# Mutating an antibody Fv against a NIL domain-containing protein

The target is a NIL domain-containing protein: MEKGMKLKVRKELDGRQQSNIIKLKGSLISKGYTEIIHILDQDDEFHINSFDIEMGTAGEVQEFITAFIAREQLEDSISIFK

The starting Fv, numbered sequentially along each chain: VH: QVQLQESGPGLVKPSETLSLTCTVSGFSISDYELHWVRQAPGKGLEWLGVIDPDGTTKYNTPFTSRLTISVDTSKNQFSLKLSSVTAADTAVYYCARADDFILDHWGQGTLVTVSS VL: EIVLTQSPDFQSVTPKEKVTITCRASQSVLRFLHWYQQKPDQSPKLLIKHAKKLASGIPSRFSGSGSGTDFTLTINSLEAEDAATYYCQQGFRFPDTFGQGTKLEIK

In silico complex, binder last:
């Protein structure tokens, strides 16, 4: 069973923000939470990054993403989107 | 089996550089955040800094000008250098591994005394 | 910097009693609060992760609770080997910080 997750990512990023967002997405794949992240255009300011996860891991994945965003101070550049 | 072990001189003179190495086994240092934490005699734990798998470091604010954390992946080791030490830097130094930002395995600790 | 304040600093306890230790964060850390046990002359040992999940090999008499700013470590039916210093730690925002510690001694 799977569940869709979406991240809203700002198009204009400085080097630090871009590097850390790439690291976050790579970690989602390397930790086995997902296999593929699709990038969808949304508007002039944001992309949507969409991926599927196993339903039983949704809480763990959300906790990981939330902690990473807080630790790297990325709140202005990336967030979980419903 | 995950293990971490600190090594280095137990005595360092004031104004010199404290240098420690952490040798790990049972995991690759390229896969985990690696931390240094210290504890002055009779005191609590003080976080010093971290190096992550891509080589990015973050240091606790009082140490940003004096602390260097580095990694040697070929030896499965990472190290700490703390410059311009004083008696206030006397402590047991721990290396630790983090998984999901949690310090899940710690070395045994090594006492470093700063004294003339 | 997020300051973690533990209470009490010290507690002398009788075996089989229930012991509670609190940790208060200066700002919310959600559930990213962890507990460590340090026995004399030993390194810290992970006890509780994410406020309430027992680490591998930790006895069920240990439990954790809380979220946000207020957290509690509970030892149900204290045993003699539980005499140690306990630290809370947050990994929510850099720099990582620890509480000042709570020392438990056996009467």
């Amino acid at each position: 069973m799977e569940k869709g997750m979406k991240l809203k990512v700002r198009k204009e990023l400085d080097g630090r923000q871009q590097s850390n967002i790439i690291k976050l997405k790579g970690s989602l794949i390397s930790k086995g939470y997902t296999e593929i992240i699709h990038i969808l255009d949304q508007d002039d300011e944001f992309h949507i990054n969409s991926f599927d996860i196993e339903m039983g891991t949704a809480g763990e994945v959300q906790e990981f993403i939330t902690a990473f965003i807080a630790r790297e101070q990325l709140e202005d550049s990336i967030s979980i989107f419903k | 089996q995950v293990q971490l072990q600190e090594s280095g001189p137990g005595l360092v003179k004031p104004s010199e550089t404290l240098s420690l190495t952490c040798t790990v086994s049972g995991f690759s240092i390229s896969d985990y955040e690696l931390h240094w934490v210290r504890q002055a005699p009779g005191k609590g734990l003080e976080w010093l800094g971290v190096i992550d798998p891509d080589g990015t470091t973050k240091y606790n604010t009082p140490f940003t000008s004096r602390l260097t954390i580095s990694v040697d992946t070929s030896k499965n080791q990472f190290s700490l250098k703390l410059s311009s030490v004083t008696a206030a830097d006397t402590a047991v130094y721990y290396c630790a591994r983090a998984d999901d930002f949690i310090l899940d395995h710690w070395g045994q600790g090594t006492l470093v005394t700063v004294s003339s | 910097e997020i300051v973690l304040t533990q209470s009490p600093d010290f507690q002398s306890v009788t075996p089989k009693e229930k012991v509670t230790i609190t940790c208060r964060a200066s700002q919310s850390v959600l559930r990213f609060l962890h507990w460590y046990q340090q026995k004399p002359d030993q390194s810290p040992k992970l006890l509780i992760k994410h406020a309430k999940k027992l680490a591998s090999g930790i006895p069920s008499r240990f439990s954790g609770s809380g979220s946000g700013t207020d957290f509690t470590l509970t030892i149900n039916s204290l045993e003699a080997e539980d005499a140690a210093t306990y630290y809370c730690q947050q990994g929510f925002r850099f720099p990582d910080t620890f509480g000042q510690g709570t020392k438990l001694e056996i009467k």

Nothing here is measured; every structure and outcome is a computed prediction.

## 1. Light Phe94→Arg

In the starting design, the first incumbent, light Phe94 rests against target Arg71. Does predicted binding go up, go down or stay flat after Phe94→Arg?

It goes down. The candidate cannot be placed reliably, so its contacts are unknown. Trading a ring for a positive charge beside another arginine plausibly replaces packing with repulsion.

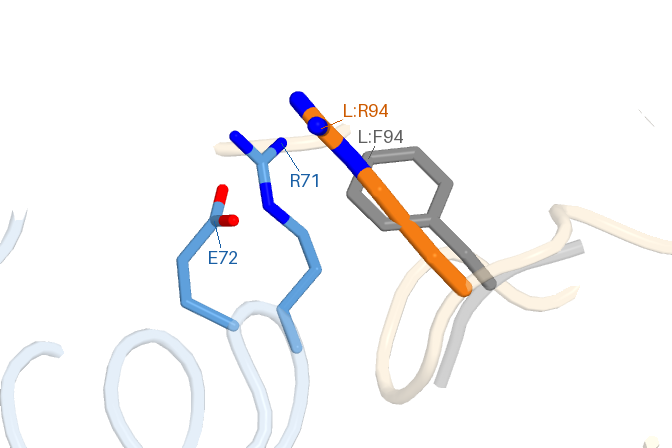
Light Phe94→Arg near target Arg71 and Glu72, with the old side chain gray, the new one orange and target residues blue. These views use one predicted model apiece and draw its polar contacts as dashes; the discussion ignores those that don't recur across predictions.

## 2. Heavy Leu103→Ile and light Arg31→Ser

Heavy Leu103 has no lasting target contact, while light Arg31 forms a salt bridge with target Glu63. Is the candidate predicted to be better, worse or tied?

Better, and it becomes the incumbent. Neither new residue holds a steady contact, and heavy Asp99 also loses its bridge to target Lys31. The contacts do not explain the gain, and neither mutation can claim it alone.

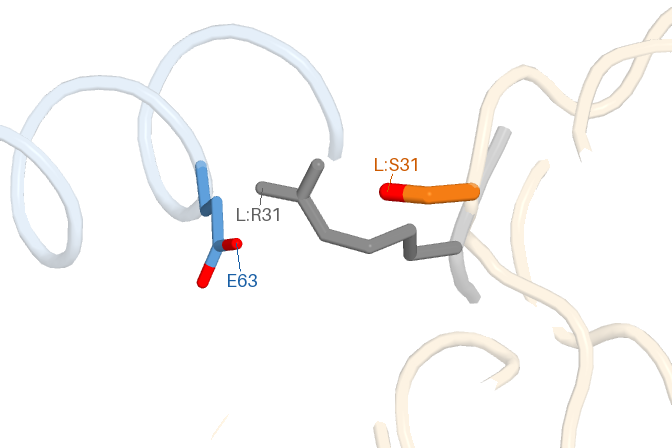
Light Arg31→Ser beside target Glu63.

## 3. Heavy Lys58→His and Phe101→Tyr

Heavy Lys58 pairs with target Glu72, and heavy Phe101 nestles among target Phe64, Ala67, Phe68 and Arg71. Do these mutations improve on the incumbent?

No, the prediction is a large step backward, with no trustworthy pose. Mostly neutral histidine may forfeit the salt bridge, and tyrosine's hydroxyl may suit the largely nonpolar patch poorly.

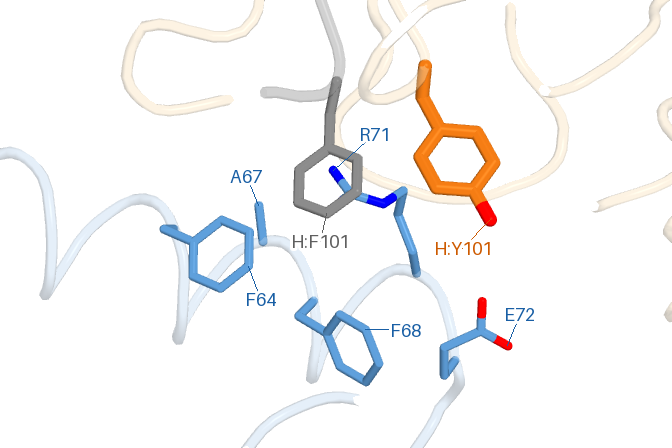
Heavy Phe101→Tyr with target Phe64, Ala67, Phe68, Arg71 and Glu72.

## 4. Heavy Phe101→Leu and light Phe94→Trp

Both phenylalanines touch target Arg71, and heavy Phe101 also covers target Phe64, Ala67 and Phe68. Is replacing them bad news for binding?

Yes, predicted binding suffers. Heavy Leu101 adds a backbone hydrogen bond to target Arg71 but misses Phe64. Light Trp94 keeps the packing and hydrogen-bonds to target Glu72. Heavy Glu33 loses its bridge to target Arg71, so the losses may outweigh the new bonds.

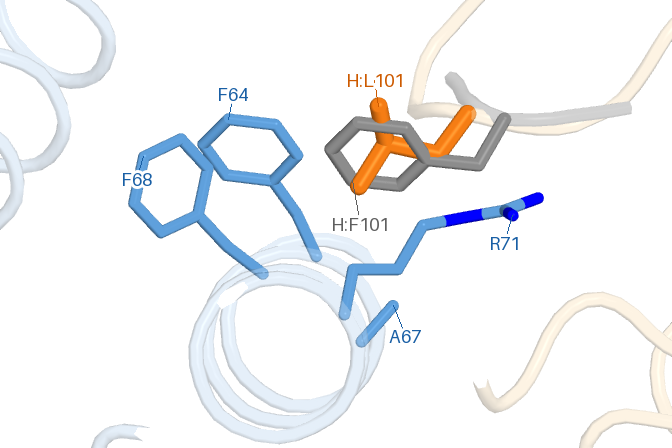
Heavy Phe101→Leu with target Phe64, Ala67, Phe68 and Arg71.

## 5. Heavy Glu33→Tyr and Asp100→Tyr

Heavy Glu33 bridges to target Arg71. Heavy Asp100 bridges to target Lys31 but lies near the like-charged target Glu60. With two tyrosines, is affinity gained or lost?

Predicted affinity is lost. Heavy Tyr100 lies against target Lys31 and Phe64, heavy Tyr33 only grazes target Lys23 and Phe68, and light Phe94 leaves target Arg71. The new packing apparently cannot repay the missing charge pairs.

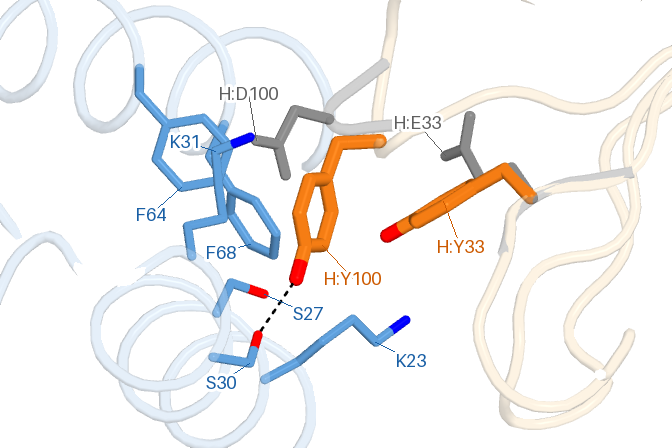
Heavy Glu33→Tyr and Asp100→Tyr near target Lys23, Lys31, Phe64 and Phe68, with the old binder laid onto the new pose.

## 6. Heavy Ile102→Val and light Phe32→Tyr

Heavy Ile102 makes no persistent target contact, while light Phe32, in CDR-L1, touches target Glu63, Thr66 and Ala67. Would you agree that this candidate is a better binder?

The prediction agrees, and both mutations carry forward. Light Tyr32 gives up target Thr66 but hydrogen-bonds to the backbone of target Phe64, and light Leu30 now meets target Glu63 and Thr66. These additions may help, although neither mutation is tested alone.

Elsewhere, heavy Asp100 escapes target Glu60 while heavy Asp52 nears target Glu72, exchanging one like-charge pairing for another. Light Lys53 loses a bridge to target Glu63, and light Phe92 a backbone bond to target Arg71.

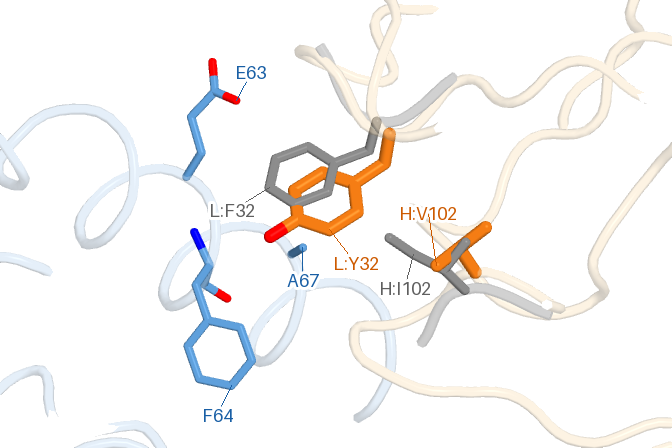
Light Phe32→Tyr and heavy Ile102→Val with target Glu63, Phe64 and Ala67, the old binder overlaid on the new pose.

## 7. Light Leu30→Asn and Arg93→Asn

Light Leu30 leans on target Glu63 and Thr66. Light Arg93 touches target Ala70 and bridges to Glu75. With two asparagines, is predicted binding up, down or flat?

Sharply down, and the pose is too uncertain to read. Short, neutral asparagine probably replaces neither leucine's nonpolar surface nor arginine's reach and charge.

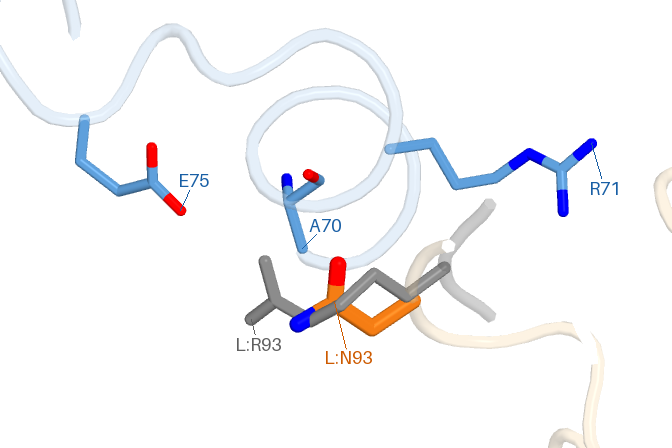
Light Arg93→Asn with target Ala70, Arg71 and Glu75.

## 8. Light Phe92→Tyr

Light Phe92, in CDR-L3, lies across Thr66, Ala67 and Ala70 on a target helix. Does adding a hydroxyl make the prediction better, worse or a tie?

Worse. Tyrosine touches the same residues, so the contacts offer no explanation. Its hydroxyl may shed water without finding a partner.

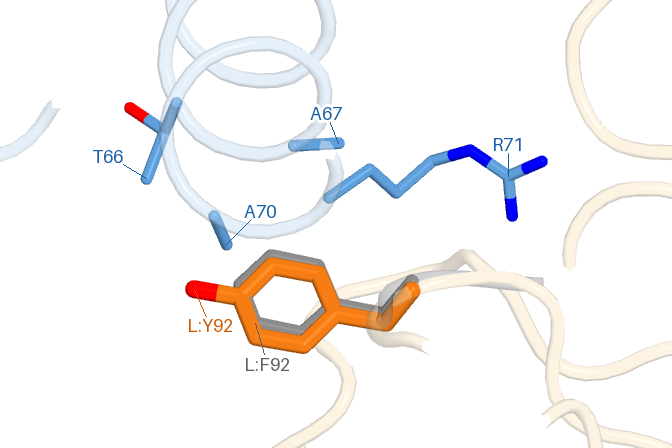
Light Phe92→Tyr with target Thr66, Ala67, Ala70 and Arg71.

## 9. Light Phe92→Met and Arg93→Lys

Together these neighbors cover target Thr66, Ala67 and Ala70, with the arginine bridging to target Glu75. Is this candidate an improvement?

No, it is predicted to fall far behind. Light Met92 gains a backbone bond with target Arg71 but packs only against Ala67. Light Lys93 merely brushes target Ala70 and lacks the bridge. Preserving hydrophobicity and charge seems insufficient when shape changes.

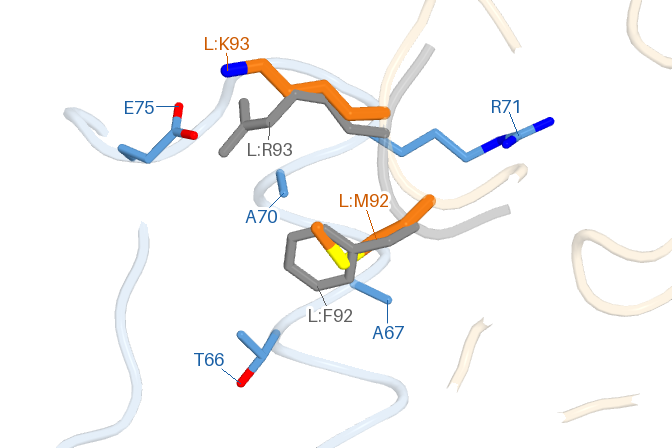
Light Phe92→Met and Arg93→Lys with target Thr66, Ala67, Ala70, Arg71 and Glu75.

## 10. Light Phe94→Asp

Light Phe94 sets its ring against the positive target Arg71. Is an acid here bad news?

Yes, modelled binding suffers badly. Light Asp94 touches and bridges to target Arg71, but heavy Glu33 loses its own bridge there, and heavy Lys58 comes near that like charge. Heavy Asp52 also loses target Lys23. The added acid appears to disrupt an existing charge network.

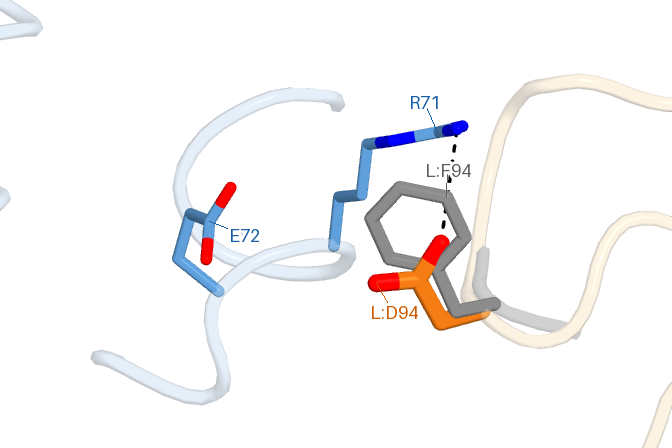
Light Phe94→Asp with target Arg71 and Glu72.

## 11. Light Gly91→Ser

Light Gly91 hydrogen-bonds to target Arg71 through its backbone. Does serine gain or lose affinity?

It gains predicted affinity and joins the incumbent. The backbone bond persists, and heavy Phe101 loses contact with target Ala67, which leaves the gain unexplained. Serine, less flexible than glycine, may steady CDR-L3.

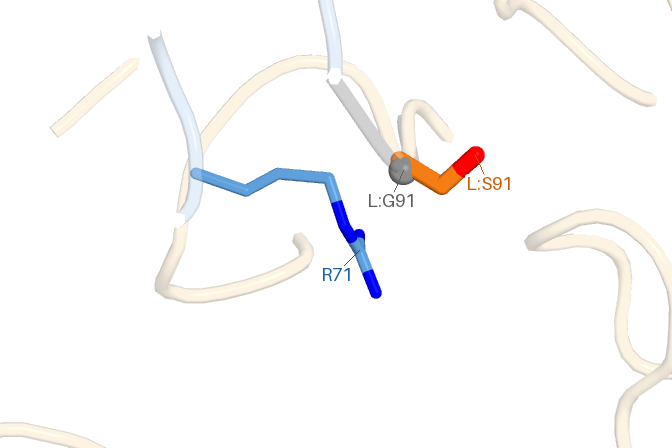
Light Gly91→Ser beside target Arg71.

## 12. Heavy Ile29→Val and Thr56→Val

Neither heavy Ile29 in CDR-H1 nor heavy Thr56 in CDR-H2 consistently touches the target. Would you agree that two valines make a better binder?

The prediction disagrees: it is about equal, and the incumbent stays. Neither valine engages the target steadily, which probably explains the tie.

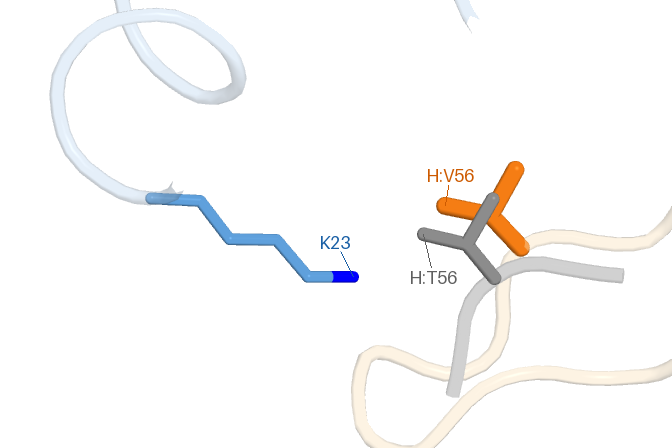
Heavy Thr56→Val with target Lys23.

## 13. Light Ser31→Gly

In the incumbent, light Ser31 now hydrogen-bonds to target Glu63 through both backbone and side chain. Does glycine send predicted binding up or down, or leave it flat?

Down. Only the backbone bond survives, suggesting that the hydroxyl is a useful donor to this acid. Glycine may also loosen the loop.

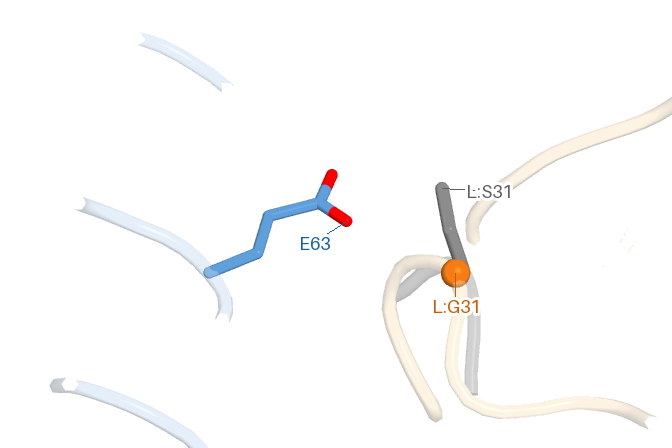
Light Ser31→Gly beside target Glu63.

## 14. Light Phe92→Leu

Light Phe92 still spans target Thr66, Ala67 and Ala70. Is leucine better, worse or tied?

Far worse, by prediction. Leucine keeps both alanines but misses target Thr66, as methionine does. Taken with tyrosine's milder setback, this suggests that the helix favors a broad ring without a polar tip.

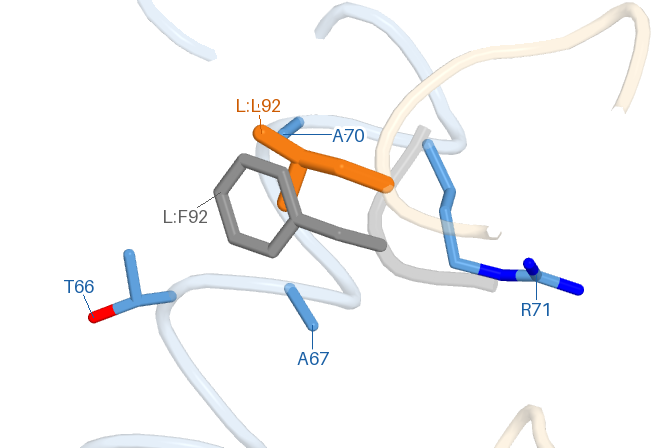
Light Phe92→Leu with target Thr66, Ala67, Ala70 and Arg71.

## 15. Heavy Lys58→His and Phe101→Leu

Heavy Lys58 bridges to target Glu72, and heavy Phe101 now contacts target Phe64 and Arg71. Does this pair of mutations improve on the incumbent?

No, it is a large predicted setback. Heavy His58 scarcely reaches target Glu72, and heavy Leu101 retains only target Arg71. Heavy Glu33 loses its bridge, and light Ser31 its backbone bond. Either mutation could be responsible, or both.

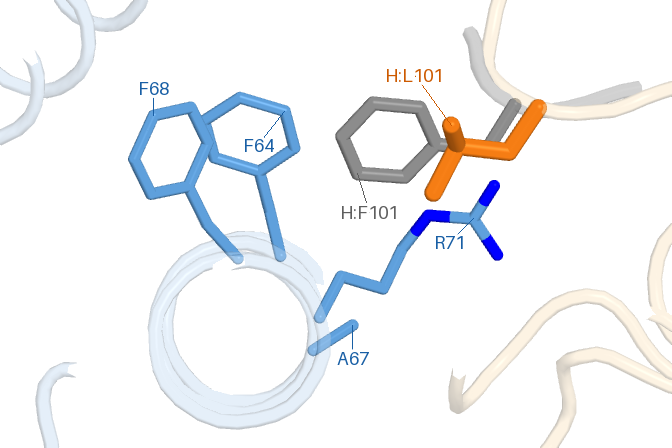
Heavy Phe101→Leu with target Phe64, Ala67, Phe68 and Arg71.

## 16. Heavy Phe101→Asp

From CDR-H3, heavy Phe101 presses against target Phe64 and Arg71. Is aspartate bad news for binding?

Yes, predicted binding drops steeply. Heavy Asp101 touches and bridges to target Arg71 but abandons Phe64, and heavy Glu33 again loses its bridge. Light Arg93 gains a bond to the backbone of target Ala70, but light Ser31 loses its backbone bond and light Phe92 leaves target Thr66. As at light position 94, an acid seems to displace an existing partner while sacrificing a ring.

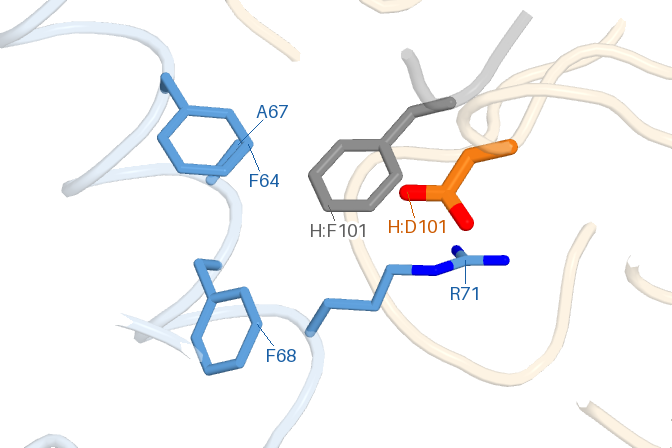
Heavy Phe101→Asp with target Phe64, Ala67, Phe68 and Arg71.

## 17. Heavy Glu33→Tyr

Heavy Glu33, in CDR-H1, pairs with target Arg71. Does tyrosine alone gain or lose affinity?

It loses a great deal of predicted affinity. Heavy Tyr33 only skims target Glu72. With no accompanying mutation, this is the clearest sign that the lost bridge matters.

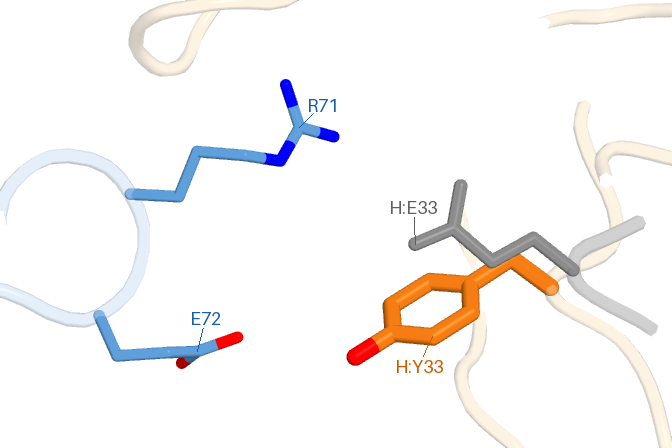
Heavy Glu33→Tyr with target Arg71 and Glu72.

## The resulting design

Candidate 11 is the overall best: VH: QVQLQESGPGLVKPSETLSLTCTVSGFSISDYELHWVRQAPGKGLEWLGVIDPDGTTKYNTPFTSRLTISVDTSKNQFSLKLSSVTAADTAVYYCARADDFVIDHWGQGTLVTVSS VL: EIVLTQSPDFQSVTPKEKVTITCRASQSVLSYLHWYQQKPDQSPKLLIKHAKKLASGIPSRFSGSGSGTDFTLTINSLEAEDAATYYCQQSFRFPDTFGQGTKLEIK

It carries heavy Ile102→Val and Leu103→Ile, plus light Arg31→Ser, Phe32→Tyr and Gly91→Ser. It is predicted to bind far better than the start, with a confidently modelled interface.

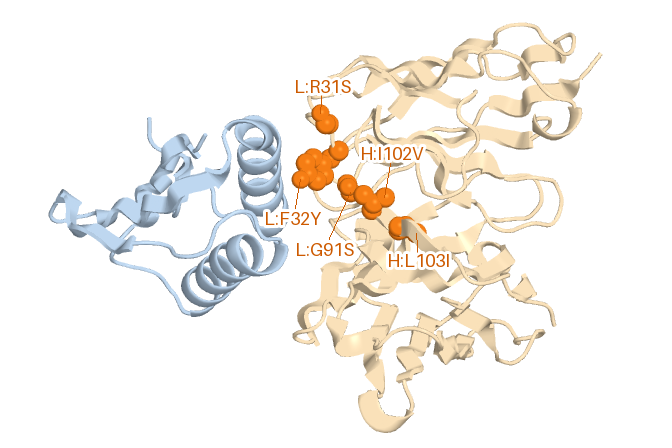
The final complex, with the target pale blue, the binder pale orange and mutated side chains as orange spheres.

## What this target wants

The predictions favor surrounding target Arg71 with acids at heavy 33 and light 96, phenylalanines at heavy 101 and light 94, and the backbone of a serine at light 91. Along the same helix, they favor phenylalanine at light 92 and serine at light 31, flanked in the best design by light Leu30 and Tyr32.

Around this core, that design matches charges: heavy Asp52 and Asp54 with target Lys23, heavy Asp100 with target Lys31, heavy Lys58 with target Glu72, and light Arg93 with target Glu75.

The predictions argue against exchanging the rings beside target Arg71 for charged residues, giving up heavy Glu33, or replacing light Phe92 with even a similar side chain. A new salt bridge is no bargain when it costs existing packing and charge pairs.